# Fitting an antibody Fv to a Parvimonas DUF5301 protein

A lysine on a strand of the target, the DUF5301 domain-containing protein from Parvimonas, met the starting antibody in two ways: it paired with a heavy-chain glutamate and rested against a heavy-chain phenylalanine. The surrounding site showed a similar mix of charged and nonpolar chemistry. All structures and binding outcomes described here were computed, not measured.

Target sequence: MKNFKKYLVLLFCLTLLSACGRDKIVLPKPADLDYIKVVRVMNKIDEKEILKIENQEEIKNFVDEISGATKTKDESIQDEPVNVDMYFKVEFYHKVSKDNPSKLYIYKTKKYTEKEYIYFEQPYRGIFKKNLNDLKFIKGLQ

Starting Fv: VH: QVQLVQSGAEVKKPGSSVKVSCKASGYSSPFYSTNWVRQAPGQGLEWMGEILAHSGRIYYNEKFKAKATITADKSTSTAYMELSSLRSEDTAVYYCAREIFGLDEPSYYWGQGTTVTVSS VL: DIQMTQSPSSLSASVGDRVTITCRASQDIYHSVNWYQQKPGKAPKLLIYYADKLQSGVPSRFSGSGSGTDFTFTISSLQPEDIATYFCQQESRNLETFGGGTKVEIK

Predicted complex (target, then binder):
């Protein structure tokens, strides 16, 4: 009993550790979204709205494409990306609470040597990455 | 690669209007703006305004706001600029330029230019 | 509106010379400056973006520097094919402004 249960717990913990080592970004459900707004931010002060995605199929494609981004070891400890000259601010406007969009930042950074990755920052939740070659819709933002 | 082809040269009388087209071919992306830039003979470049492809938002240079009307047709990937109440000072080459918004380096593609000559 | 004062309006130099062109913005635009080359009868071509970043495929003899209000464009060793007019451009605050241009000629 004790040794067998002990080994089962250890095995279960090891499988959980493997799953936890690849934490994935958590995004709003597409069906809960009214629209998505994408804003280019340059030099921290120049904002230009470049997209307003209201079509539900496009909303789903946008969200699904970011899905599966994996957490980096860096933490998000600020409201906006730092040391990035240009980024896209994504605002998810919910059907129920349109005045308080959830936010996601998309950028490239010279902090990492891997040129093929795009970074997704959720303020105070984490910084995630996905390979550029796994992106179709967002690849056009490069 | 994006290629921009503009409509042909125009010779116009004072008081008339002209509509210049700028058709894109090749790579198709909703993440761009189309800018209009003029260059009078022997002079520099003047930005006239832009239209953002997906949102349809238009920014004008105040100098040209009463002269130019910028539009786009998403279904044909074509941007337009109409110049009204033409005068001899409107004689210039008019360029369209597409800025593709990107995270790496900006991509700018220029049309070949459209010469508009306003003369009696 | 943001004005861009570019100087000089023209210059003559020998092949191999260093050429320097400046632009001054009427307001702080951080590093929102591009530099373009335009040859006669042709559309402008982007050389430098974000004040100091070289566009892909542009020869490394072209460079830019500066931030805030004062910007410099340099050709380290002038070549015959560099005969053109050069423009700075700002794109801050959803408006774009070109400098007056600098015509570069060979002596």
């Amino acid at each position: 009993m004790k040794n067998f249960k002990k080994y089962l717990v250890l095995l279960f913990c090891l499988t959980l550790l493997s799953a936890c080592g690849r934490d994935k970004i958590v995004l709003p459900k597409p069906a809960d979204l009214d629209y998505i707004k994408v804003v280019r931010v340059m030099n921290k002060i120049d904002e230009k709205e470049i997209l307003k995605i209201e079509n539900q199929e496009e909303i789903k494609n946008f969200v699904d494409e970011i899905s599966g981004a994996t957490k980096t070891k860096d933490e998000s400890i600020q409201d906006e990306p730092v040391n990035v000259d240009m980024y896209f601010k994504v605002e998810f406007y919910h059907k129920v609470s349109k005045d308080n969009p959830s936010k996601l930042y998309i950028y490239k950074t010279k902090k990492y040597t891997e040129k093929e990755y795009i970074y997704f920052e959720q303020p105070y939740r984490g910084i995630f990455k996905k390979n550029l070659n796994d992106l179709k819709f967002i690849k056009g933002l490069q | 690669q994006v290629q921009l082809v503009q409509s042909g040269a125009e010779v116009k009388k004072p008081g008339s209007s002209v509509k210049v087209s700028c058709k894109a071919s090749g790579y198709s992306s909703p993440f761009y703006s189309t800018n209009w830039v003029r260059q009078a003979p022997g002079q520099g470049l003047e930005w006239m305004g832009e239209i953002l492809a997906h949102s349809g938002r238009i920014y004008y240079n105040e100098k040209f706001k009463a002269k130019a009307t910028i539009t786009a047709d998403k279904s044909t990937s074509t941007a337009y600029m109409e110049l009204s109440s033409l005068r001899s000072e409107d004689t210039a080459v008019y360029y369209c330029a597409r800025e593709i918004f990107g995270l790496d380096e900006p991509s700018y593609y220029w049309g070949q230019g459209t010469t508009v000559t306003v003369s009696s | 509106d943001i004005q861009m004062t570019q100087s000089p309006s023209s210059l003559s130099a020998s092949v191999g010379d260093r050429v320097t062109i400046t632009c001054r913005a009427s307001q702080d635009i951080y590093h929102s400056v591009n530099w373009y080359q335009q040859k006669p009868g042709k559309a402008p071509k982007l050389l430098i973006y974000y004040a100091d970043k070289l566009q892909s495929g542009v020869p490394s003899r072209f460079s830019g520097s500066g931030s805030g209000t004062d910007f410099t464009f340099t050709i380290s060793s002038l070549q015959p094919e560099d005969i053109a007019t050069y423009f700075c451009q700002q794109e801050s605050r959803n408006l774009e402004t070109f400098g007056g241009g600098t015509k570069v000629e060979i002596k």

Numbering runs sequentially along each chain, without an antibody scheme. Binder residues are marked heavy-chain or light-chain, and unmarked residues belong to the target. Each step was compared with the parent, the best design up to that point.

## The strand around Lys48 and its flanks

Step 1 combined heavy-chain L52I with light-chain S92H and N94D, and the predicted verdict was a roughly equivalent binder. The isoleucine settled against target Lys48 and Ile50, which leucine had only grazed. The histidine kept serine's hydrogen bond to Asp46 and added packing, while the aspartate lost asparagine's bond to the Glu47 backbone. Gains and losses may have cancelled, and the parent stayed.

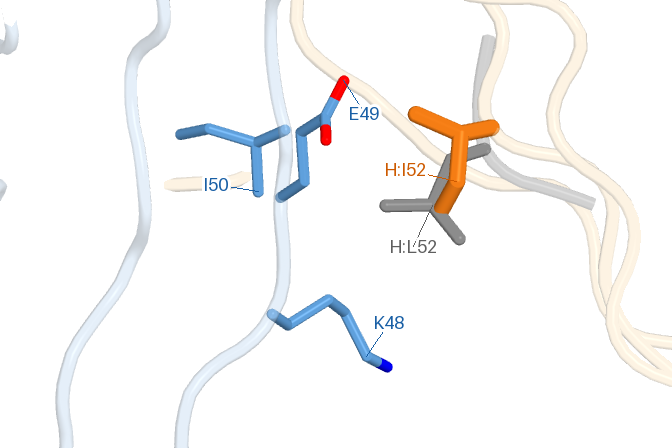
Heavy-chain L52I is shown with the old side chain in gray, the new one in orange, and target Lys48, Glu49 and Ile50 in blue. The close-ups each come from a single predicted structure, whose polar contacts are dashed; the text goes by what most predictions agree on, which may be fewer bonds.

In step 2, the form with heavy-chain F31M and light-chain S92F and R93N was predicted to outperform the parent. The flexible methionine kept contact with Leu51 and Leu141 but traded Phe137 and Gly140 for Ile50 and Phe88. The new phenylalanine replaced a hydrogen bond with packing against Ile45 and Asp46, and the asparagine preserved a backbone bond to Asp46. A better nonpolar fit was a plausible reason, and all three mutations were carried forward.

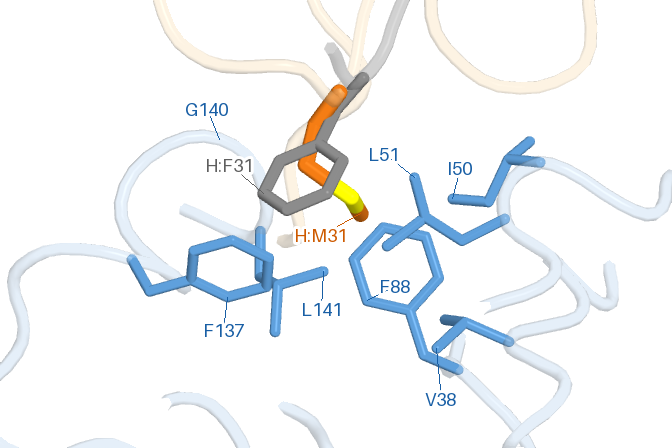
Heavy-chain F31M is shown among target Ile50, Leu51, Phe88, Phe137 and Leu141.

With heavy-chain L52V, H54N and G102R and light-chain S32E in place, the step 3 design was expected to bind better. Valine reached Ile50, and asparagine exchanged histidine's Ile53 contact for a hydrogen bond to the Lys52 backbone. Arginine bonded to the backbone of Gln142, which glycine had only skimmed. Glutamate retained the bond to Asn43 and added packing with Met42 and Asp46, despite sharing the latter's charge. The set became the new parent, with no single mutation separable as the cause.

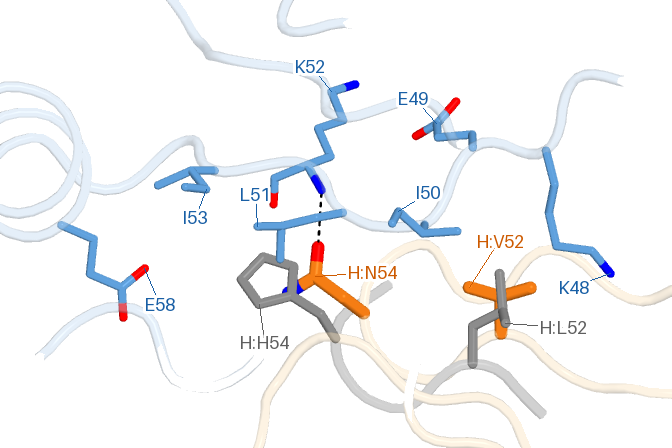
Heavy-chain H54N and L52V are shown along target residues Lys48 to Ile53.

Step 4, heavy-chain E50L with light-chain E91L and N93S, left the Fv binding far less tightly in the prediction. In the parent, heavy-chain Glu50 formed the salt bridge with Lys48, light-chain Glu91 made only marginal contact, and light-chain Asn93 bonded to Asp46 through its backbone. Leucine cannot pair with a charge, so the bridge was the main suspect. The variant could not be placed reliably on the target, however, and was dropped.

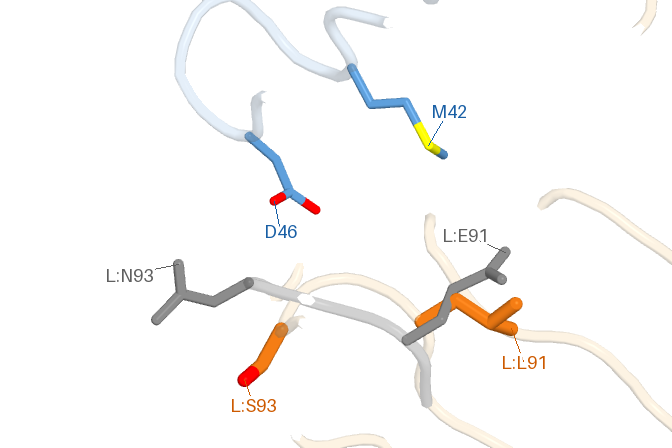
Light-chain E91L and N93S are laid onto the parent's pose beside target Met42 and Asp46.

In step 5, heavy-chain M31P and Y59K with light-chain K53R and N94I sharply reduced predicted binding, and no dependable complex emerged. Heavy-chain Met31 had covered Ile50, Leu51 and Phe88, and light-chain Asn94 had bonded to the Glu47 backbone. Proline lacks methionine's reach, and isoleucine has no side-chain hydrogen bond to offer. The other two mutations put a positive charge near Lys48 and kept one near Lys110. Any of these could have contributed, and none was kept.

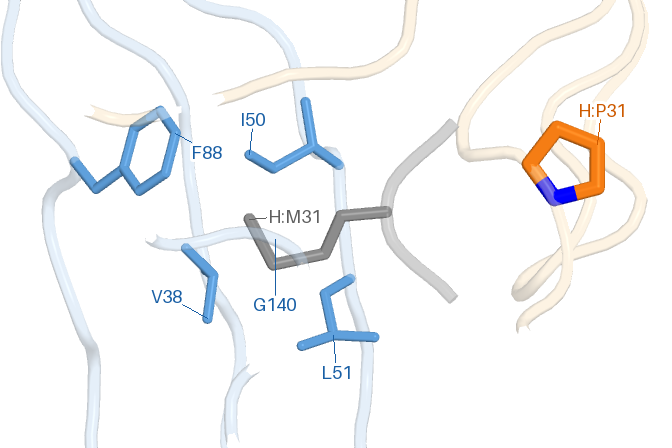
Heavy-chain M31P is laid onto the parent's pose near target Ile50, Leu51 and Phe88.

## The heavy-chain loops, from Leu51 to the target's C-terminus

Step 6 introduced heavy-chain P30L, E99H, R102I and D104G, and the computed verdict was a severely impaired binder. Histidine lost glutamate's salt bridge with Arg40, isoleucine lost arginine's bond to Gln142, and glycine gave up the Lys108 contact. Leucine lay against Phe137, whereas proline had met Leu51. The whole Fv shifted, perhaps because several polar anchors went at once, and the parent was retained.

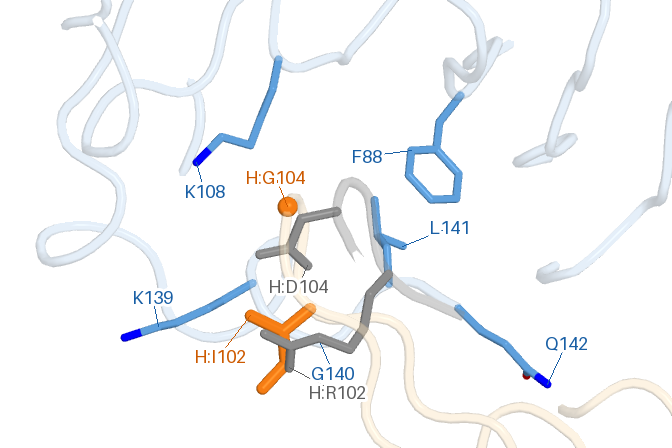
Heavy-chain R102I and D104G are shown with target Lys108, Lys139, Leu141 and Gln142.

The step 7 form, with heavy-chain E50W, V52H and F101A and light-chain E91Y, was predicted to perform far worse than the parent. It removed the acidic partner of Lys48, the valine beside Ile50, and the ring that had spanned Arg40, Lys48 and Ile50. Swapping two glutamates for bulky aromatics may also have crowded the interface. No trustworthy placement was available to check either explanation, and the variant was discarded.

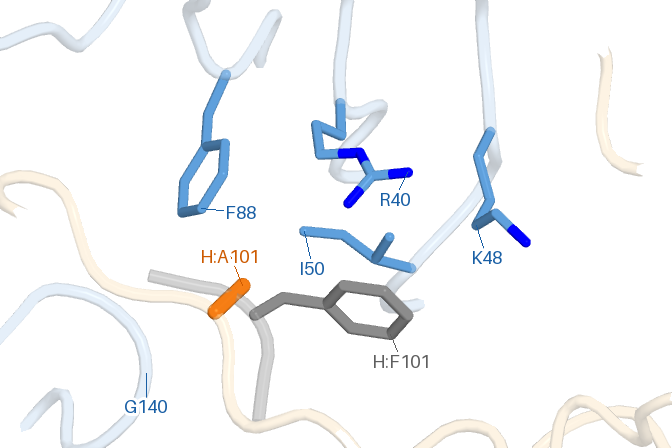
Heavy-chain F101A is laid onto the parent's pose with target Arg40, Lys48 and Ile50.

With heavy-chain P30D alone, the step 8 design was expected to bind much worse and was set aside. Proline had rested against Leu51, whereas aspartate sat near the similarly charged Glu58, and neighbouring heavy-chain Met31 lost Ile50. This time the loss belonged to one mutation. Charge repulsion and the removal of a nonpolar side chain from a hydrophobic edge were the likely reasons.

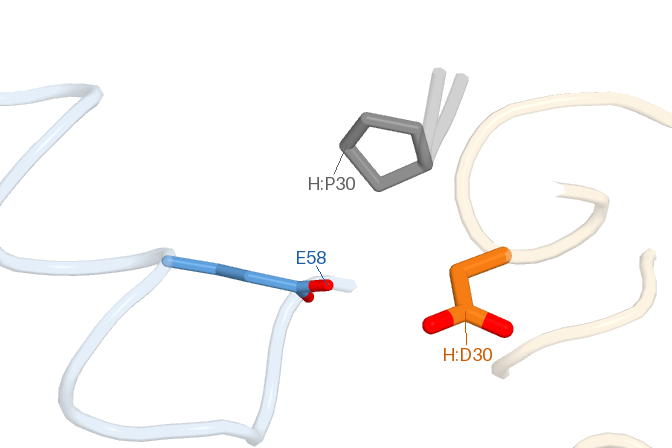
Heavy-chain P30D is shown near target Glu58, with the old binder laid onto the new pose.

Step 9, heavy-chain S55A, left the modelled Fv binding more tightly. Serine had only brushed Glu49, but alanine nestled against Glu49, Ile50 and Leu51. Nearby, heavy-chain Arg57 gained a salt bridge with Glu49, and heavy-chain Asn54 left Leu51 and now bonded to Lys52 backbone to backbone. Removing a hydroxyl, which is costly to bury without a partner, apparently let CDR-H2 sit more snugly along the strand. This design became the parent.

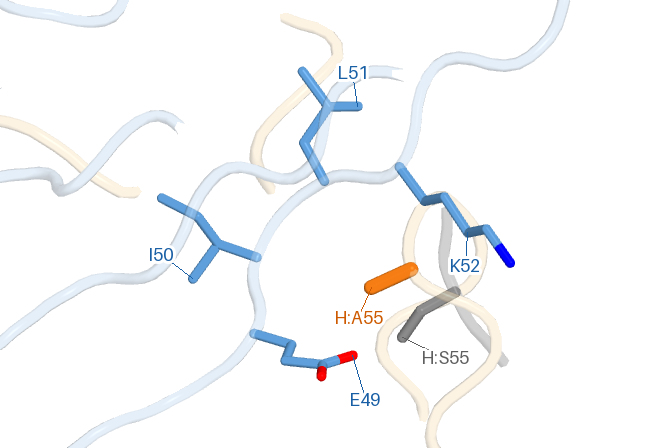
Heavy-chain S55A is shown beside target Glu49, Ile50, Leu51 and Lys52.

In step 10, heavy-chain S28E, V52Y, R57Y and R102Y reduced predicted binding and were not kept. The glutamate, like the serine before it, found no steady partner. Heavy-chain Tyr52 still met Ile50, and heavy-chain Tyr102 reached Lys139, where arginine's contacts had by then become faint. Heavy-chain Tyr57 offered Glu49 a hydrogen bond in place of a salt bridge, and the bridge from heavy-chain Glu50 to Lys48 also disappeared. New light-chain hydrogen bonds seemingly could not repay those losses.

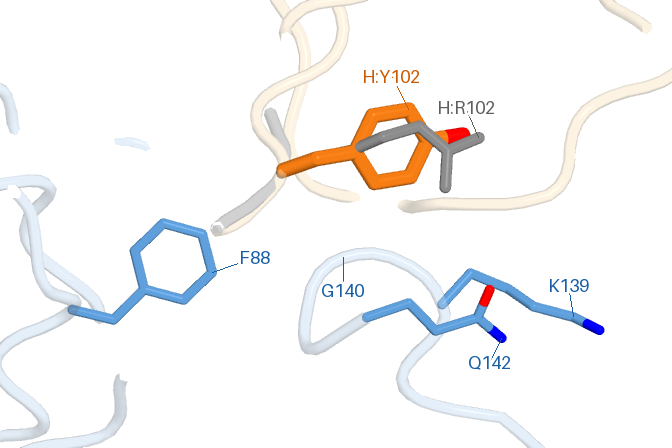
Heavy-chain R102Y is shown with target Phe88, Lys139, Gly140 and Gln142.

## The CDR3 loops around Arg40, Asp46 and Lys108

Step 11 brought heavy-chain S29D and F101K together with light-chain F92I, for a predicted verdict of a greatly impaired binder. Lysine abandoned the ring's contacts with Arg40, Lys48 and Ile50, touching Met42 instead and bringing a positive charge close to Arg40. The isoleucine kept Asp46 but lost Ile45, while the aspartate stayed peripheral. Replacing an aromatic surface with a repelling charge seemed the likeliest cause, and the parent stood.

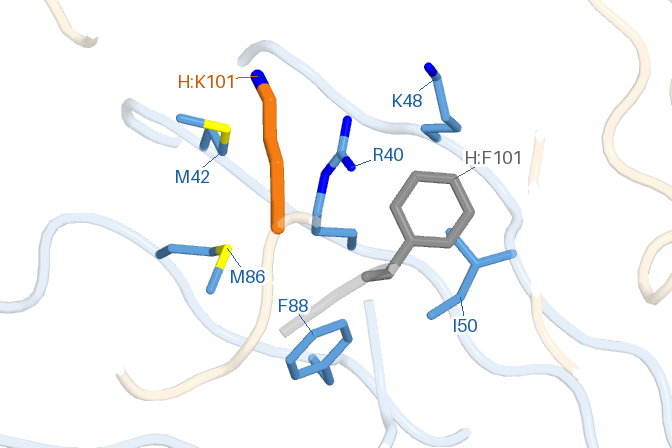
Heavy-chain F101K is shown among target Arg40, Met42, Lys48 and Ile50.

The step 12 form, carrying heavy-chain R57F, E99N and D104K and light-chain F92T, was computed to perform far worse than the parent. The heavy-chain mutations removed the salt bridges to Glu49, Arg40 and Lys108, respectively, and threonine lost most of phenylalanine's contact with Ile45 and Asp46. The result suggested that matching the target's charges mattered, without showing which pair mattered most. The mutations were dropped.

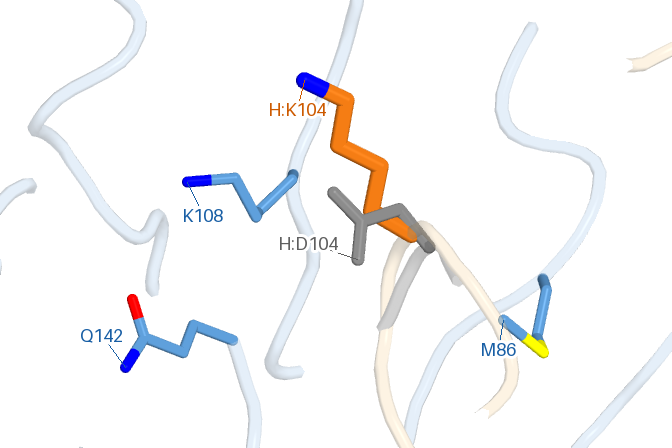
Heavy-chain D104K is shown with target Met86, Lys108 and Gln142.

With heavy-chain P30V and light-chain E91R and F92A, the step 13 design was expected to bind about the same, so the parent remained. Valine made firmer contact with Leu51 than proline had, arginine came close to the like charge of Arg40, and alanine largely let go of Ile45 and Asp46. Either the valine offset the other changes or these light-chain positions contributed little. In both readings, the ring acquired in step 2 was not indispensable.

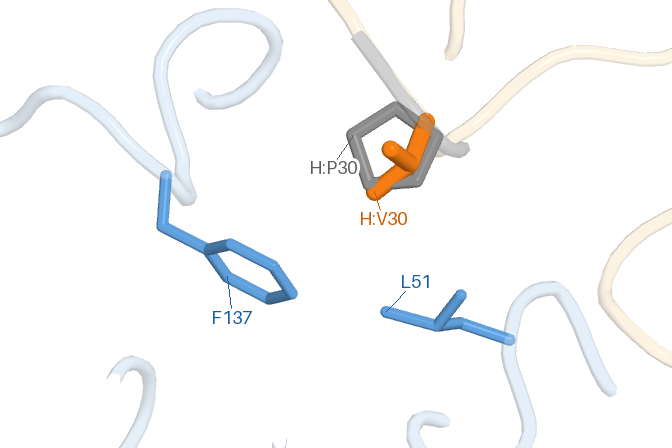
Heavy-chain P30V is shown beside target Leu51 and Phe137.

Step 14, heavy-chain R102G and L103Q with light-chain Y50N, left predicted binding far weaker and was discarded. Heavy-chain Leu103 had occupied a pocket lined by Phe88, Ile106, Tyr107, Lys108, Ile118 and Leu141, whereas glutamine only skirted Met86 and Gln142. Asparagine lost tyrosine's contact with Met42. The glycine restored a starting residue and gained a backbone bond to Gln142, so suspicion fell mainly on the lost hydrophobic packing.

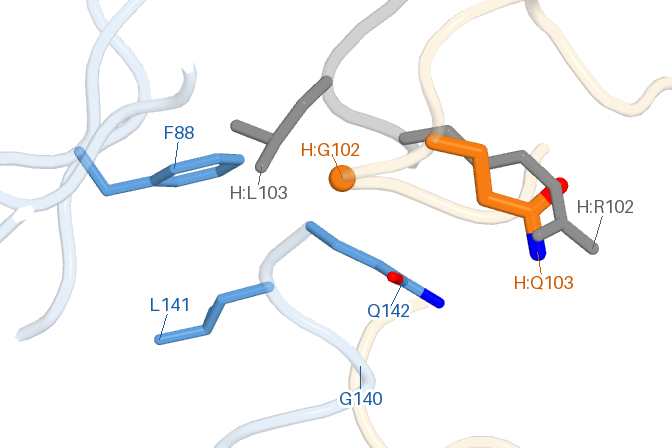
Heavy-chain L103Q and R102G are shown near target Phe88, Leu141 and Gln142, with the old binder laid onto the new pose.

In step 15, heavy-chain R57K, Y59V and L103Q with light-chain N94I greatly reduced predicted binding and were not adopted. The mutations replaced the arginine paired with Glu49, a tyrosine at the fringe of Lys48, the pocket leucine, and the asparagine bonded to Glu47 and Lys48. The variant had no reliable bound arrangement, so its contacts could not explain the result. Heavy-chain L103Q and light-chain N94I had each accompanied an earlier large loss, although neither was tested alone.

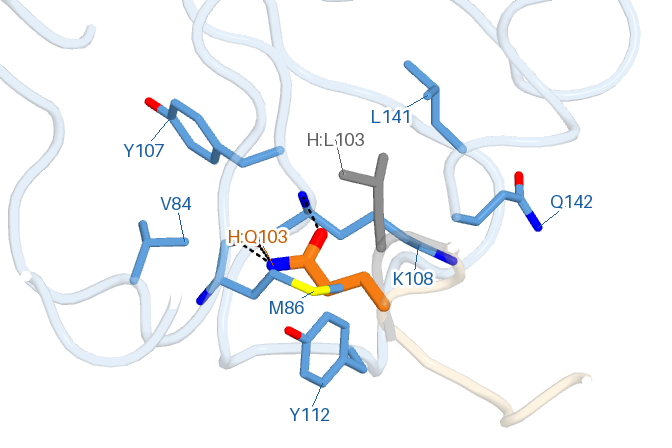
Heavy-chain L103Q is shown with target Met86, Tyr107, Lys108 and Leu141.

## The interface as a whole

The best design was the one from step 9, predicted to bind far better than the start and with a confidently modelled interface. It carried heavy-chain F31M, L52V, H54N, S55A and G102R, and light-chain S32E, S92F and R93N.

Final Fv: VH: QVQLVQSGAEVKKPGSSVKVSCKASGYSSPMYSTNWVRQAPGQGLEWMGEIVANAGRIYYNEKFKAKATITADKSTSTAYMELSSLRSEDTAVYYCAREIFRLDEPSYYWGQGTTVTVSS VL: DIQMTQSPSSLSASVGDRVTITCRASQDIYHEVNWYQQKPGKAPKLLIYYADKLQSGVPSRFSGSGSGTDFTFTISSLQPEDIATYFCQQEFNNLETFGGGTKVEIK

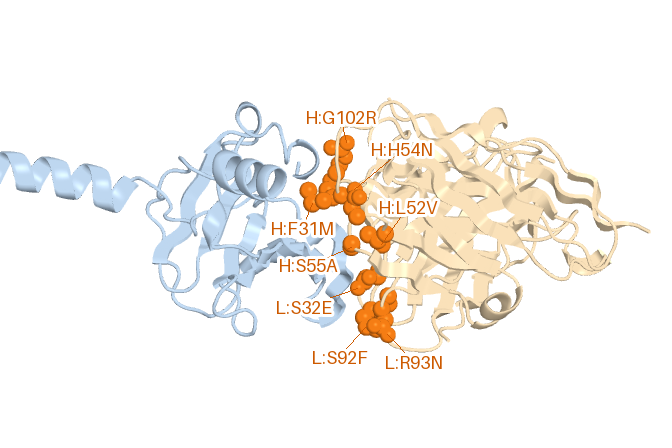
The final complex is shown with the target in pale blue, the binder in pale orange, and the side chains that differ from the start as orange spheres.

The predictions favored nonpolar side chains over the target patch around Ile50 and Leu51. The clearest evidence came from single mutations: alanine beat serine at heavy-chain 55, and proline far surpassed aspartate at heavy-chain 30, where valine also appeared tolerable. Grouped mutations pointed, less certainly, to methionine at heavy-chain 31, a compact aliphatic residue at heavy-chain 52, an aromatic ring at heavy-chain 101, and leucine at heavy-chain 103 in the Phe88 pocket.

Around that packing, the predictions favored complementary charges: heavy-chain Glu50 for Lys48, heavy-chain Arg57 for Glu49, heavy-chain Glu99 for Arg40, and heavy-chain Asp104 for Lys108. Heavy-chain Asn54 and light-chain Asn94 added hydrogen bonds to the target backbone, while light-chain positions 91 and 92 allowed some variety. The changes to avoid were those that broke these charge pairs, placed an acid near Glu58, or made the hydrophobic CDR-H3 anchors small, polar or charged.